# Mutating a minibinder against Caenorhabditis elegans R07B1.7

Target sequence, from the uncharacterized protein R07B1.7: MFRNLTEQIDNSVCVYCLKSDIPTSTTDIPTSTTPMTTSAPTTTMPRTVCQSCTLDATTVIMVHPSAKPFTSDTIDDTQTCAIRTLVCDARSPGGDVLVSFNRDDSGSTGGPNTFTTILNCNDDMQWTLSGIVITEIECQSA

Starting binder: QSREEAERIAEEAFQDIVEHGGGFEFLYPGLSEEEKRLYKAVHRALRFNPEFFRLLREIARSGQSPEAQRRLREFLLRISREELAKQ

The predicted pose of the binder on its target:
Amino acid sequence: MFRNLTEQIDNSVCVYCLKSDIPTSTTDIPTSTTPMTTSAPTTTMPRTVCQSCTLDATTVIMVHPSAKPFTSDTIDDTQTCAIRTLVCDARSPGGDVLVSFNRDDSGSTGGPNTFTTILNCNDDMQWTLSGIVITEIECQSA
Amino acid sequence: QSREEAERIAEEAFQDIVEHGGGFEFLYPGLSEEEKRLYKAVHRALRFNPEFFRLLREIARSGQSPEAQRRLREFLLRISREELAKQ
């Protein structure tokens, strides 16, 4: 029973980001075709299995009377393995939230105001939290 | 089931809440079925408990003051002992 996931410090980093400047570069379309000469190109272009999880791999359920939709539910599949970020916000300012996993069989998280859950795609195309496969997830605010 | 298990579960919940600054993350990886039974019972008793959430907010607002921590620890121990007694 170990859960050492620190509190998602990252999430708060962009508190309206005084710095969301990212001006940089970009538009430049540089290039491409560069040198790719060598090896088999297949492994660097095709998606790997852990980049391929879809929203349907974990069902968002609403079975409790206090359930509500997640405020946000997105996948970033541009990294080594896909990451799914789900934001559960309270119904009212100052309210509380709880996120349940597998109808409570795998646990729950929560706290005041909001809770952000990050799931990681594994090599069986399943979303996981701390190594636990999550097949159903529910956002609640009392 | 010993009273020591109830104390351990309460302390683990306490440390989790302090580590999360007033949030919590109660997961069950790798627990035996017997250990899961009490742990789940405690967590279930907390999830809709208004006093629990009030204590979480005290931890967050007070910067985890010793007084807020003591109240939370006493509450968690009470809940854990009550759930053990129902087993």
């Amino acid at each position: 029973m170990f859960r050492n996931l620190t509190e998602q410090i990252d999430n708060s980093v962009c508190v309206y980001c005084l710095k969301s400047d990212i001006p940089t570069s970009t538009t430049d379309i540089p290039t491409s075709t560069t040198p790719m000469t060598t090896s088999a190109p297949t492994t660097t272009m095709p998606r790997t299995v852990c980049q391929s999880c879809t929203l349907d791999a974990t069902t968002v359920i609403m079975v409790h009377p206090s359930a509500k939709p997640f405020t946000s539910d997105t996948i970033d599949d541009t990294q080594t393995c896909a990451i799914r970020t789900l934001v559960c916000d309270a119904r009212s300012p100052g309210g509380d939230v709880l996120v349940s996993f597998n109808r409570d069989d795998s646990g729950s998280t929560g706290g005041p105001n909001t809770f952000t859950t990050i799931l990681n795609c594994n090599d069986d195309m399943q979303w996981t939290l701390s190594g636990i496969v999550i097949t159903e997830i529910e956002c609640q605010s009392a | 089931q010993s009273r020591e298990e109830a104390e351990r579960i309460a302390e683990e919940a306490f440390q989790d809440i302090v580590e999360h600054g007033g949030g919590f993350e109660f997961l069950y990886p790798g627990l035996s079925e017997e250990e899961k039974r009490l742990y789940k019972a405690v967590h279930r008793a907390l999830r809709f408990n208004p006093e629990f959430f009030r204590l979480l907010r005290e931890i967050a607002r007070s910067g985890q003051s010793p007084e807020a921590q003591r109240r939370l620890r006493e509450f968690l121990l009470r809940i854990s002992r009550e759930e053990l007694a129902k087993q």

All structures and binding effects described here are computed predictions, and none has been measured.

## 1. D16A

Binder D16, in helix 1, has no lasting contact with the target. Is D16A expected to increase affinity?

No; about the same affinity is expected, and the starting design is kept. A16 also makes no steady contact. Hydrogen bonds from binder Y28 to target S106 and from binder R47 to target Q140 disappear, which suggests that neither is essential.

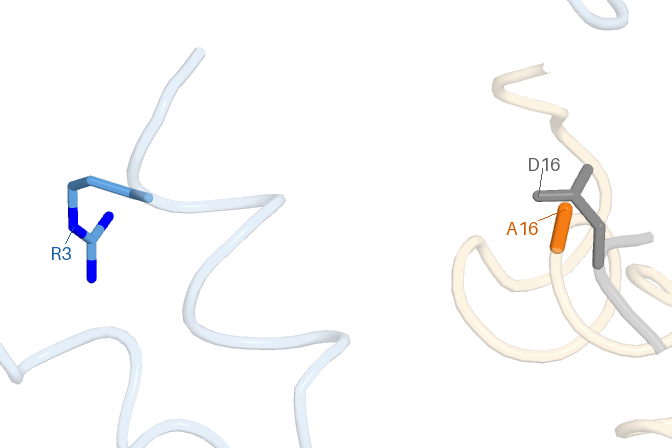
D16A with target R3, showing the old side chain in gray, the new one in orange and the target residue in blue. Each close-up shows one of several predicted models, with close polar atoms joined by dashes; the discussion ignores those that don't recur across predictions.

## 2. A13V, Y39L and R47N

Binder A13 in helix 1 has no steady partner, and Y39 in helix 2 grazes target M1. Binder R47, in a loop, rests on target L98, hydrogen-bonds to S100 and Q140, and forms a salt bridge with D104. How would a variant differing only by A13V, Y39L and R47N compare?

Its predicted affinity is much lower, and it cannot be placed reliably on the target. Asparagine lacks the reach and charge of arginine, a plausible cause, though the other two mutations may contribute.

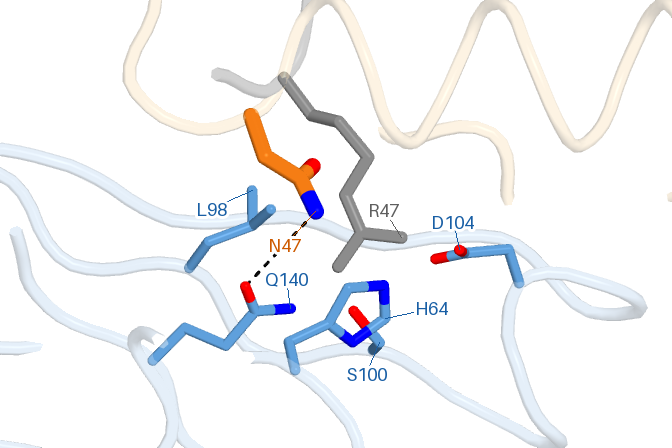
R47N with target H64, L98, S100, D104 and Q140.

## 3. E12D, E19I and L56Q

In binder helix 1, E12 lies against target M1 and E19 brushes target R3 and E7. Binder L56, in helix 3, just reaches target G111. What binding outcome is predicted for E12D, E19I and L56Q together?

Severely impaired binding is predicted, with no dependable bound arrangement. Shortening one acidic side chain, removing another and making a leucine polar could disturb either the interface or the binder's fold.

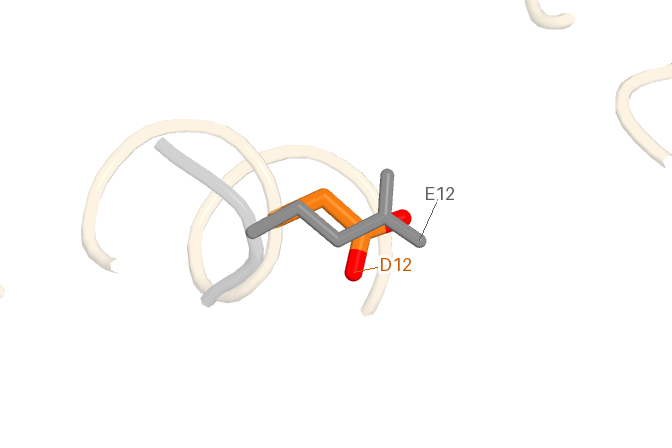
E12D, with the old binder laid over the new pose and no target residue near enough to draw.

## 4. R8I, E12I and L31F

Binder R8, in helix 1, holds no steady contact. Target M1 meets binder E12 and, more faintly, the binder's loop residue L31. Is weaker binding expected with R8I, E12I and L31F?

Yes, much weaker binding is predicted, and the binder's position becomes uncertain. Two charged helix residues become hydrophobic and beta-branched, which may suit the helix poorly, but their effect cannot be separated from that of L31F.

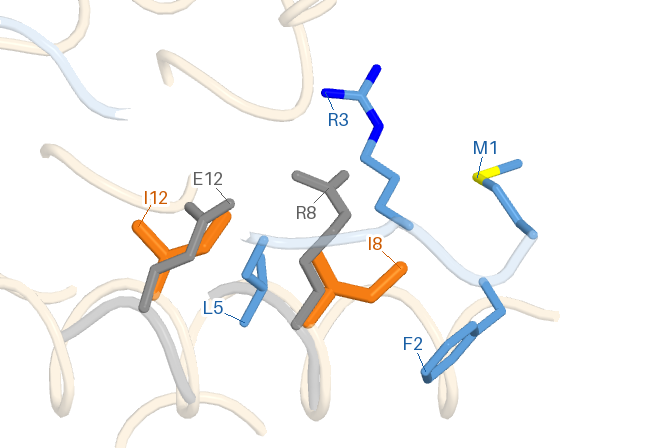
E12I and R8I with target M1, F2, R3 and L5, the old binder overlaid on the new pose.

## 5. R57K

Binder R57, in helix 3, forms a salt bridge with target D96 and leans on P112. Is the R57K variant predicted to bind better or worse than the best design so far?

Far worse, according to the prediction, and no clear binding mode emerges. Keeping the positive charge is therefore not enough in this design. Lysine lacks arginine's flat guanidinium group, but there are no reliable contacts to show whether that explains the loss.

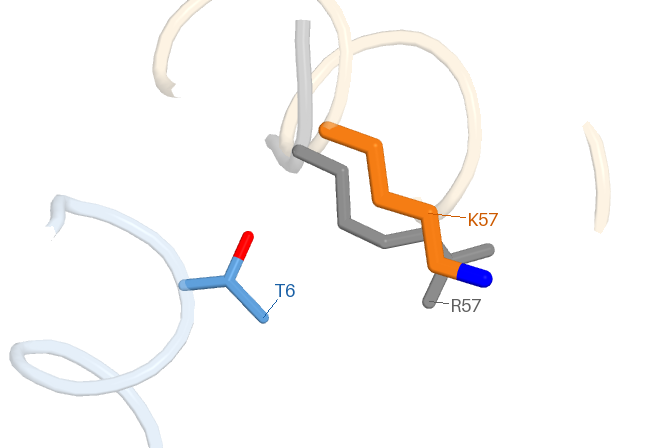
R57K with target T6, the old binder overlaid on the new pose.

## 6. Y28R

The binder's loop residue Y28 lies along target D105, S106 and G107, with a main-chain hydrogen bond to S106. Is predicted binding lost with Y28R?

Yes, predicted binding declines sharply, leaving the complex poorly defined. Arginine could make the same backbone bond, so the loss probably reflects the side chain: a flat ring may fit this stretch of small residues better than a flexible, charged chain.

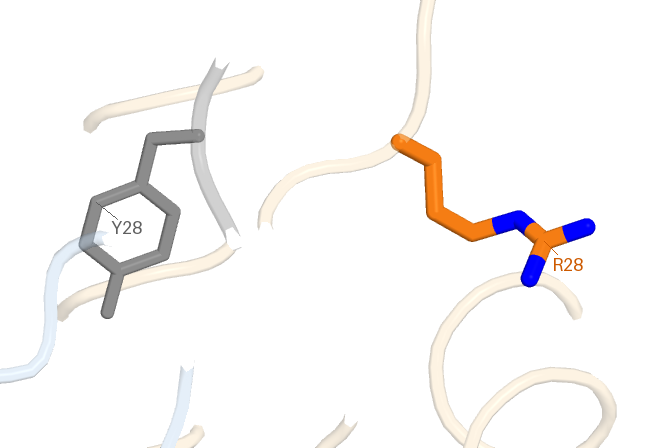
Y28R, with the old binder laid over the new pose and no target residue near enough to draw.

## 7. D16S, G22V and E25T

Binder D16 has no regular partner, G22 in a loop skims target G111 and P112, and E25 in the binder's strand sits against target T109. Are D16S, G22V and E25T expected to increase affinity?

No; a large decrease is expected. Binder S16 stays free, T25 still meets target T109, and V22 adds a faint contact with target G110, but the binder shifts. Its helix 1 gains hydrogen bonds to target R3 and Q8 while bringing binder E11 close to the like-charged target E7. Binder Y28 loses its backbone bond, and P29 and K40 lose their packing against target I132 and D105, respectively. That looks like a poor exchange, though no single mutation can be blamed.

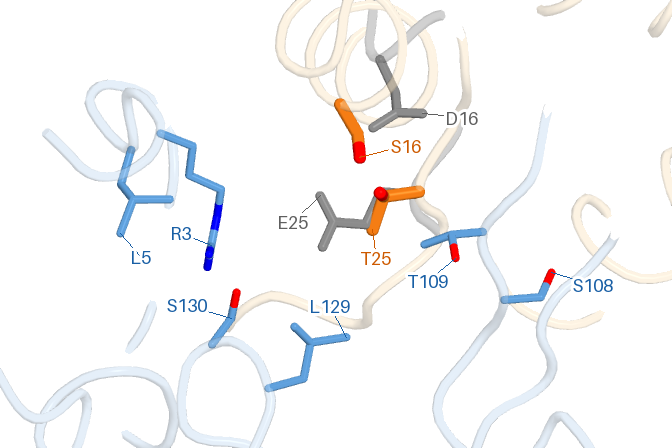
E25T and D16S with target R3, L5, S108, T109, L129 and S130.

## 8. D16Q, Y28L and F53W

Binder D16 lacks a stable contact, Y28 covers target D105 to G107, and binder F53 in helix 3 presses on target D96 and G111. Imagine a version carrying D16Q, Y28L and F53W. How would its predicted affinity compare?

Its computed affinity is far lower, with no trustworthy placement. This fits a preference for a ring at position 28, although the bulkier tryptophan could also crowd the interface.

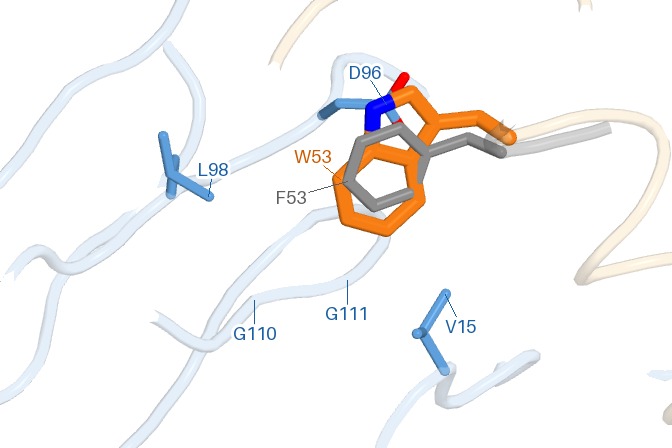
F53W with target V15, D96, L98, G110 and G111, the old binder overlaid on the new pose.

## 9. G22E, Y28K and L31Y

In the binder's loops, G22 lightly meets target G111 and P112, Y28 lines target D105 to G107, and L31 grazes target M1. How would one characterise the outcome of G22E, Y28K and L31Y?

Modelled binding is greatly impaired, and the bound orientation is unresolved. The ring at position 28 is again missing, and replacing glycine may also restrict the turn leading into the binder's strand.

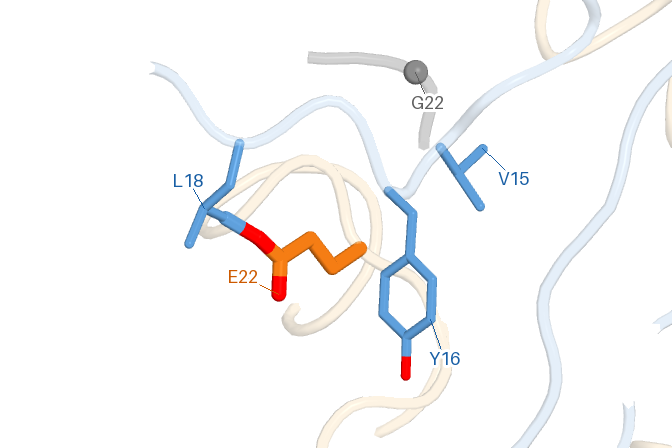
G22E with target V15, Y16 and L18, the old binder overlaid on the new pose.

## 10. A13S

Binder A13 sits in helix 1 without a persistent target contact. Is the A13S variant expected to bind less well than the best design so far?

Yes, far weaker binding is predicted, with no settled position on the target. Direct contacts do not explain this. Serine is more polar than alanine and favors helices less, so the binder's own fold may suffer.

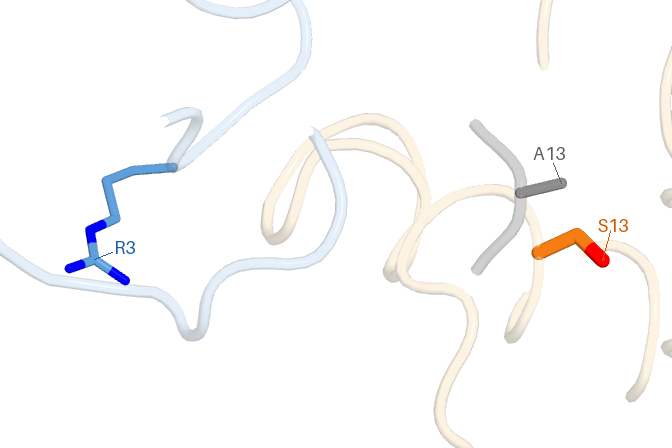
A13S with target R3.

## 11. E12L, H20K and R57Y

In binder helix 1, E12 touches target M1 and H20 has no steady partner. Binder R57 pairs with target D96 and rests on P112. Would a variant with E12L, H20K and R57Y be expected to bind better or worse?

It is predicted to bind much worse and cannot be positioned with confidence. Tyrosine cannot form the salt bridge, but its bulk or either helix 1 mutation could be responsible instead.

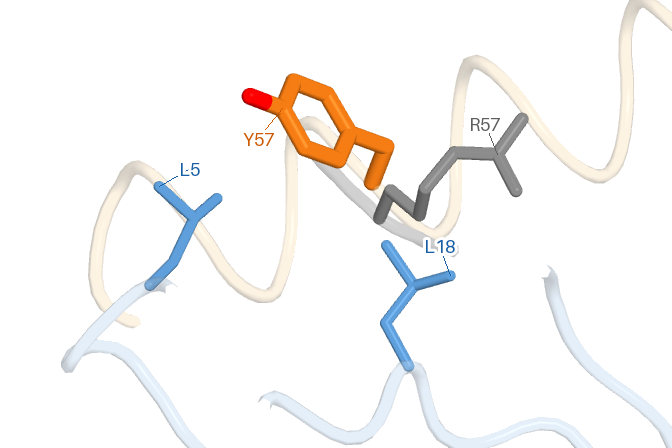
R57Y with target L5 and L18, the old binder overlaid on the new pose.

## 12. R8E, E25Q and I79V

Binder R8 in helix 1 and I79 in helix 4 make no lasting target contacts, while E25 in the strand lies on target T109. Is predicted binding lost with R8E, E25Q and I79V?

No, a gain is predicted, and this variant replaces the starting design as the best design so far. Binder Q25 stays on target T109, and E8 and V79 remain without steady partners. Binder K36 gains a salt bridge to target D105, and R57 a hydrogen bond to the backbone of target G94. Removing a negative charge from the strand may suit a site containing several aspartates, but none of the three mutations is tested alone.

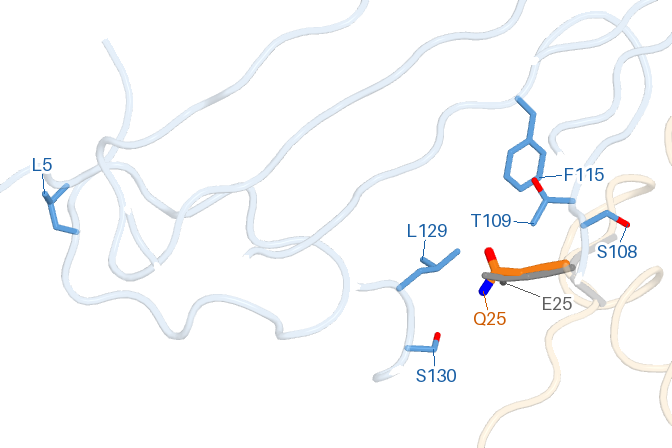
E25Q with target L5, S108, T109, F115, L129 and S130.

## 13. D16S, I17V and G23S

Binder D16 and I17, in helix 1, have no consistent contacts, and the loop residue G23 only brushes target G110 and G111. Are D16S, I17V and G23S expected to increase affinity?

Yes, an increase is expected, and all three are carried forward. Binder S23 now sits against target F115, and K36 fits more closely against target D105. Since binder S16 and V17 gain no steady partners, the small side chain reaching target F115 is an appealing explanation, though indirect effects from the helix remain possible.

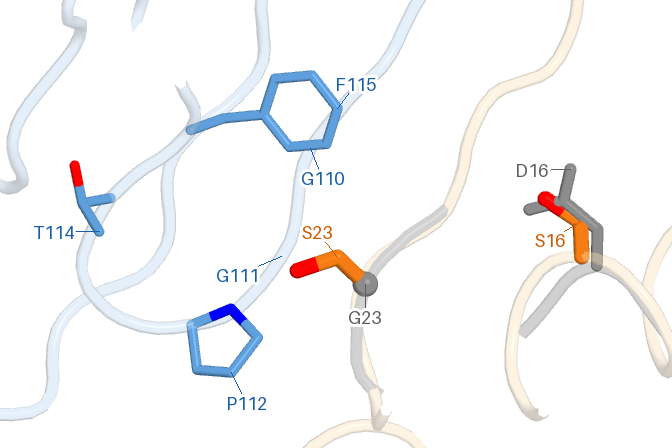
G23S and D16S with target G110, G111, P112, T114 and F115.

## 14. S23L, F26H and K40H

Binder S23 touches target F115, F26 in the strand shares a backbone hydrogen bond with target S108, and K40 in helix 2 forms a salt bridge with target D105. If only S23L, F26H and K40H are introduced, how would the computed affinity compare?

Predicted affinity is far lower, without a reliable bound structure. Histidine is shorter than lysine and mostly neutral, so it is probably a poor partner for target D105. The other mutations could also unsettle the binder's strand.

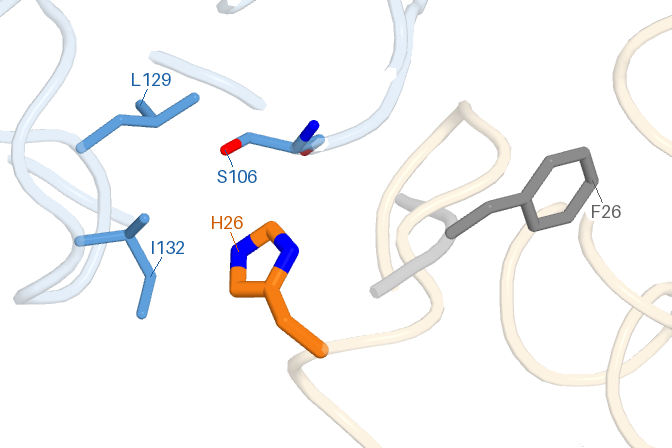
F26H with target S106, L129 and I132, the old binder overlaid on the new pose.

## 15. R57S

Binder R57 still bridges to target D96 and lies against P112. What binding outcome is predicted for R57S?

Predicted binding is essentially unchanged, and R57 is kept. S57 only grazes target P112, and binder K36 loses its packing against target D105. Meanwhile binder H20, Y28 and P29 gain contacts with target I9, L5 and Q8, respectively, which may compensate. The salt bridge thus seems dispensable here. The contacts do not explain why serine is tolerated when lysine is not, and the two are tested in different designs.

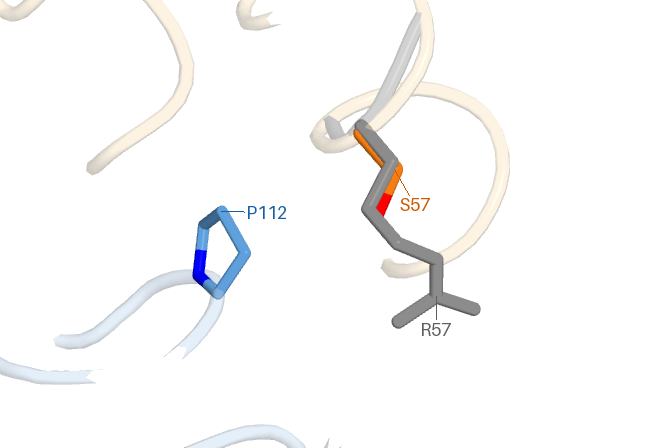
R57S with target P112, the old binder overlaid on the new pose.

## 16. L27I

Binder L27, in the strand, nestles against target F101 and L129. Is weaker binding expected from the L27I variant?

No, comparable binding is predicted, and leucine stays. I27 keeps both partners and adds target G107. The binder shifts, bringing its H20 and Q25 onto the target's N-terminus, while its F24 and K36 lose packing against target L98 and D105, respectively. This hydrophobic patch appears to accept either isomer.

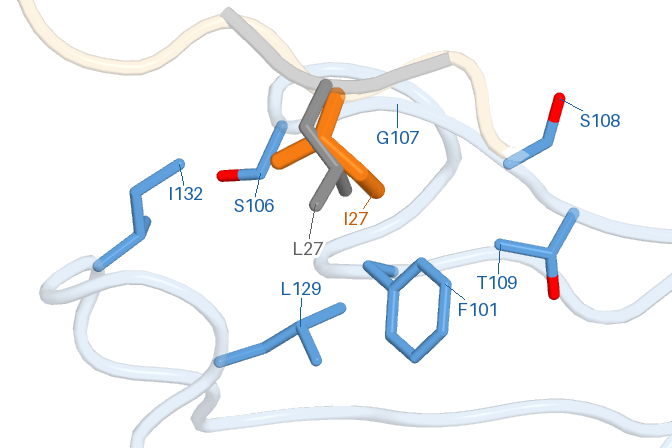
L27I with target F101, G107, L129 and nearby residues.

## 17. F24Q, K40Y and F53T

Binder F24, in the strand, contacts target L98 and S108 to G110, with a backbone hydrogen bond to G110. Binder K40 pairs with target D105, and F53 rests on target D96. Would a variant with F24Q, K40Y and F53T be expected to bind better or worse?

Much worse binding is predicted, and no convincing complex results. Two aromatic surfaces and a positive charge vanish at once, and any of these losses could matter.

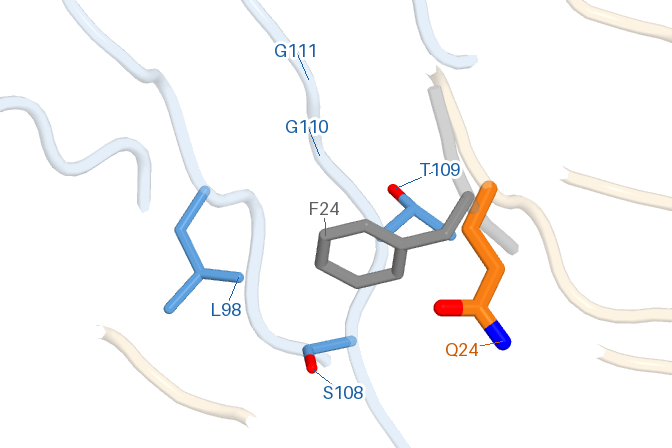
F24Q with target L98, S108, T109, G110 and G111.

## 18. P29V

Binder P29, in the loop after the strand, touches target I132. Is predicted binding lost with P29V?

No, a slight gain is predicted, and the mutation is carried forward. V29 keeps the hydrophobic contact with target I132. Binder Y28 recovers its backbone bond to target S106, Q25 reaches target F115, and F48 meets target D96, although K36 loses its packing against target D105. Releasing proline's backbone constraint may let the neighboring residues settle more comfortably.

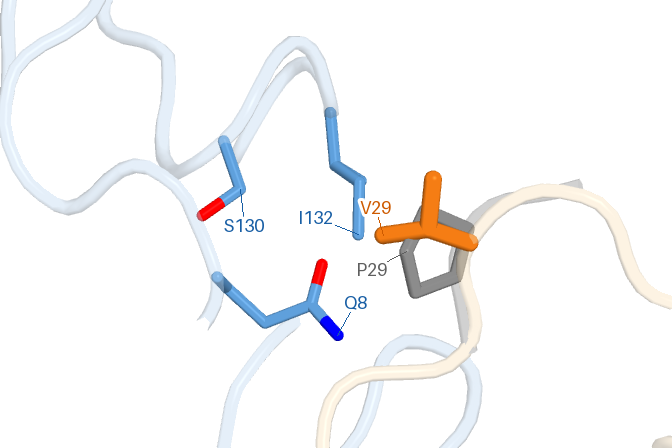
P29V with target Q8, S130 and I132, the old binder overlaid on the new pose.

## 19. S16L, G22I and S23Q

Binder S16 has no fixed partner, G22 skims target G111 and P112, and S23 lies against target F115. Are S16L, G22I and S23Q expected to increase affinity?

No; a large decrease is expected despite new contacts. Binder L16 meets target Y16 and L18, I22 rests on target P112, and Q23 keeps target F115 while hydrogen-bonding to the backbone of T114. Binder E19 also gains a salt bridge to target K19. However, binder F48 leaves target D96 and L56 leaves target P112. These changes do not readily explain so large a drop; strain from replacing the loop glycine is one possibility.

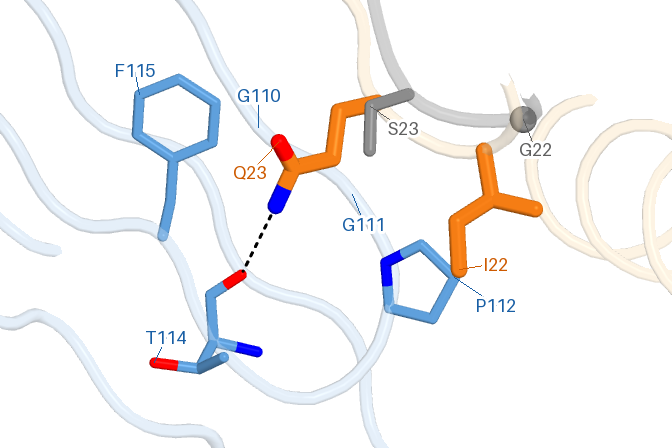
S23Q and G22I with target G110, G111, P112, T114 and F115, the old binder overlaid on the new pose.

## The final design and what the target wants

The overall best is variant 18, which carries R8E, D16S, I17V, G23S, E25Q, P29V and I79V. It is predicted to bind far better than the starting design, and its interface is modelled with confidence.

Final binder: QSREEAEEIAEEAFQSVVEHGGSFQFLYVGLSEEEKRLYKAVHRALRFNPEFFRLLREIARSGQSPEAQRRLREFLLRVSREELAKQ

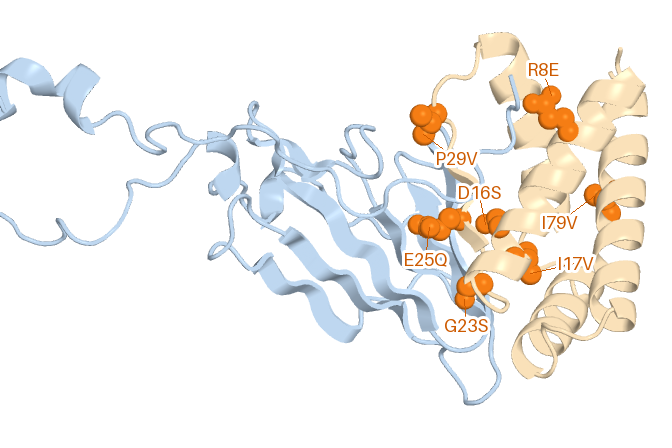
The final complex, with the target pale blue, the binder pale orange and the side chains that differ from the start as orange spheres.

The predictions favor a binder whose backbone at F24, F26 and Y28 hydrogen-bonds to target G110, S108 and S106, respectively. Hydrophobic side chains support this pairing: phenylalanine at 24 against target L98, leucine or isoleucine at 27 against target F101 and L129, and valine, slightly ahead of proline, at 29 against target I132. Tyrosine is favored at 28. Small S23 and neutral Q25 appear to suit the surface around target F115, though each arrives with other mutations.

Around the strand, the favored design meets target acids with positive charges: binder K36 and K40 at target D105, and binder R47 at target D104. Binder F48 spans target D96 to L98 and Q140 to A142, while binder F53 and L56 reach target G111 and P112. Binder R57 pairs with target D96, but its role is unsettled, since serine is tolerated in one design and lysine is costly in another.

The predictions argue most directly against Y28R, R57K and A13S, the last showing that a residue without target contacts can still matter. Replacing binder E12, G22, F24, L31, K40, R47 or F53 also deserves caution, although that evidence comes only from combined mutations. Extra contacts outside the main site do not by themselves improve predicted binding.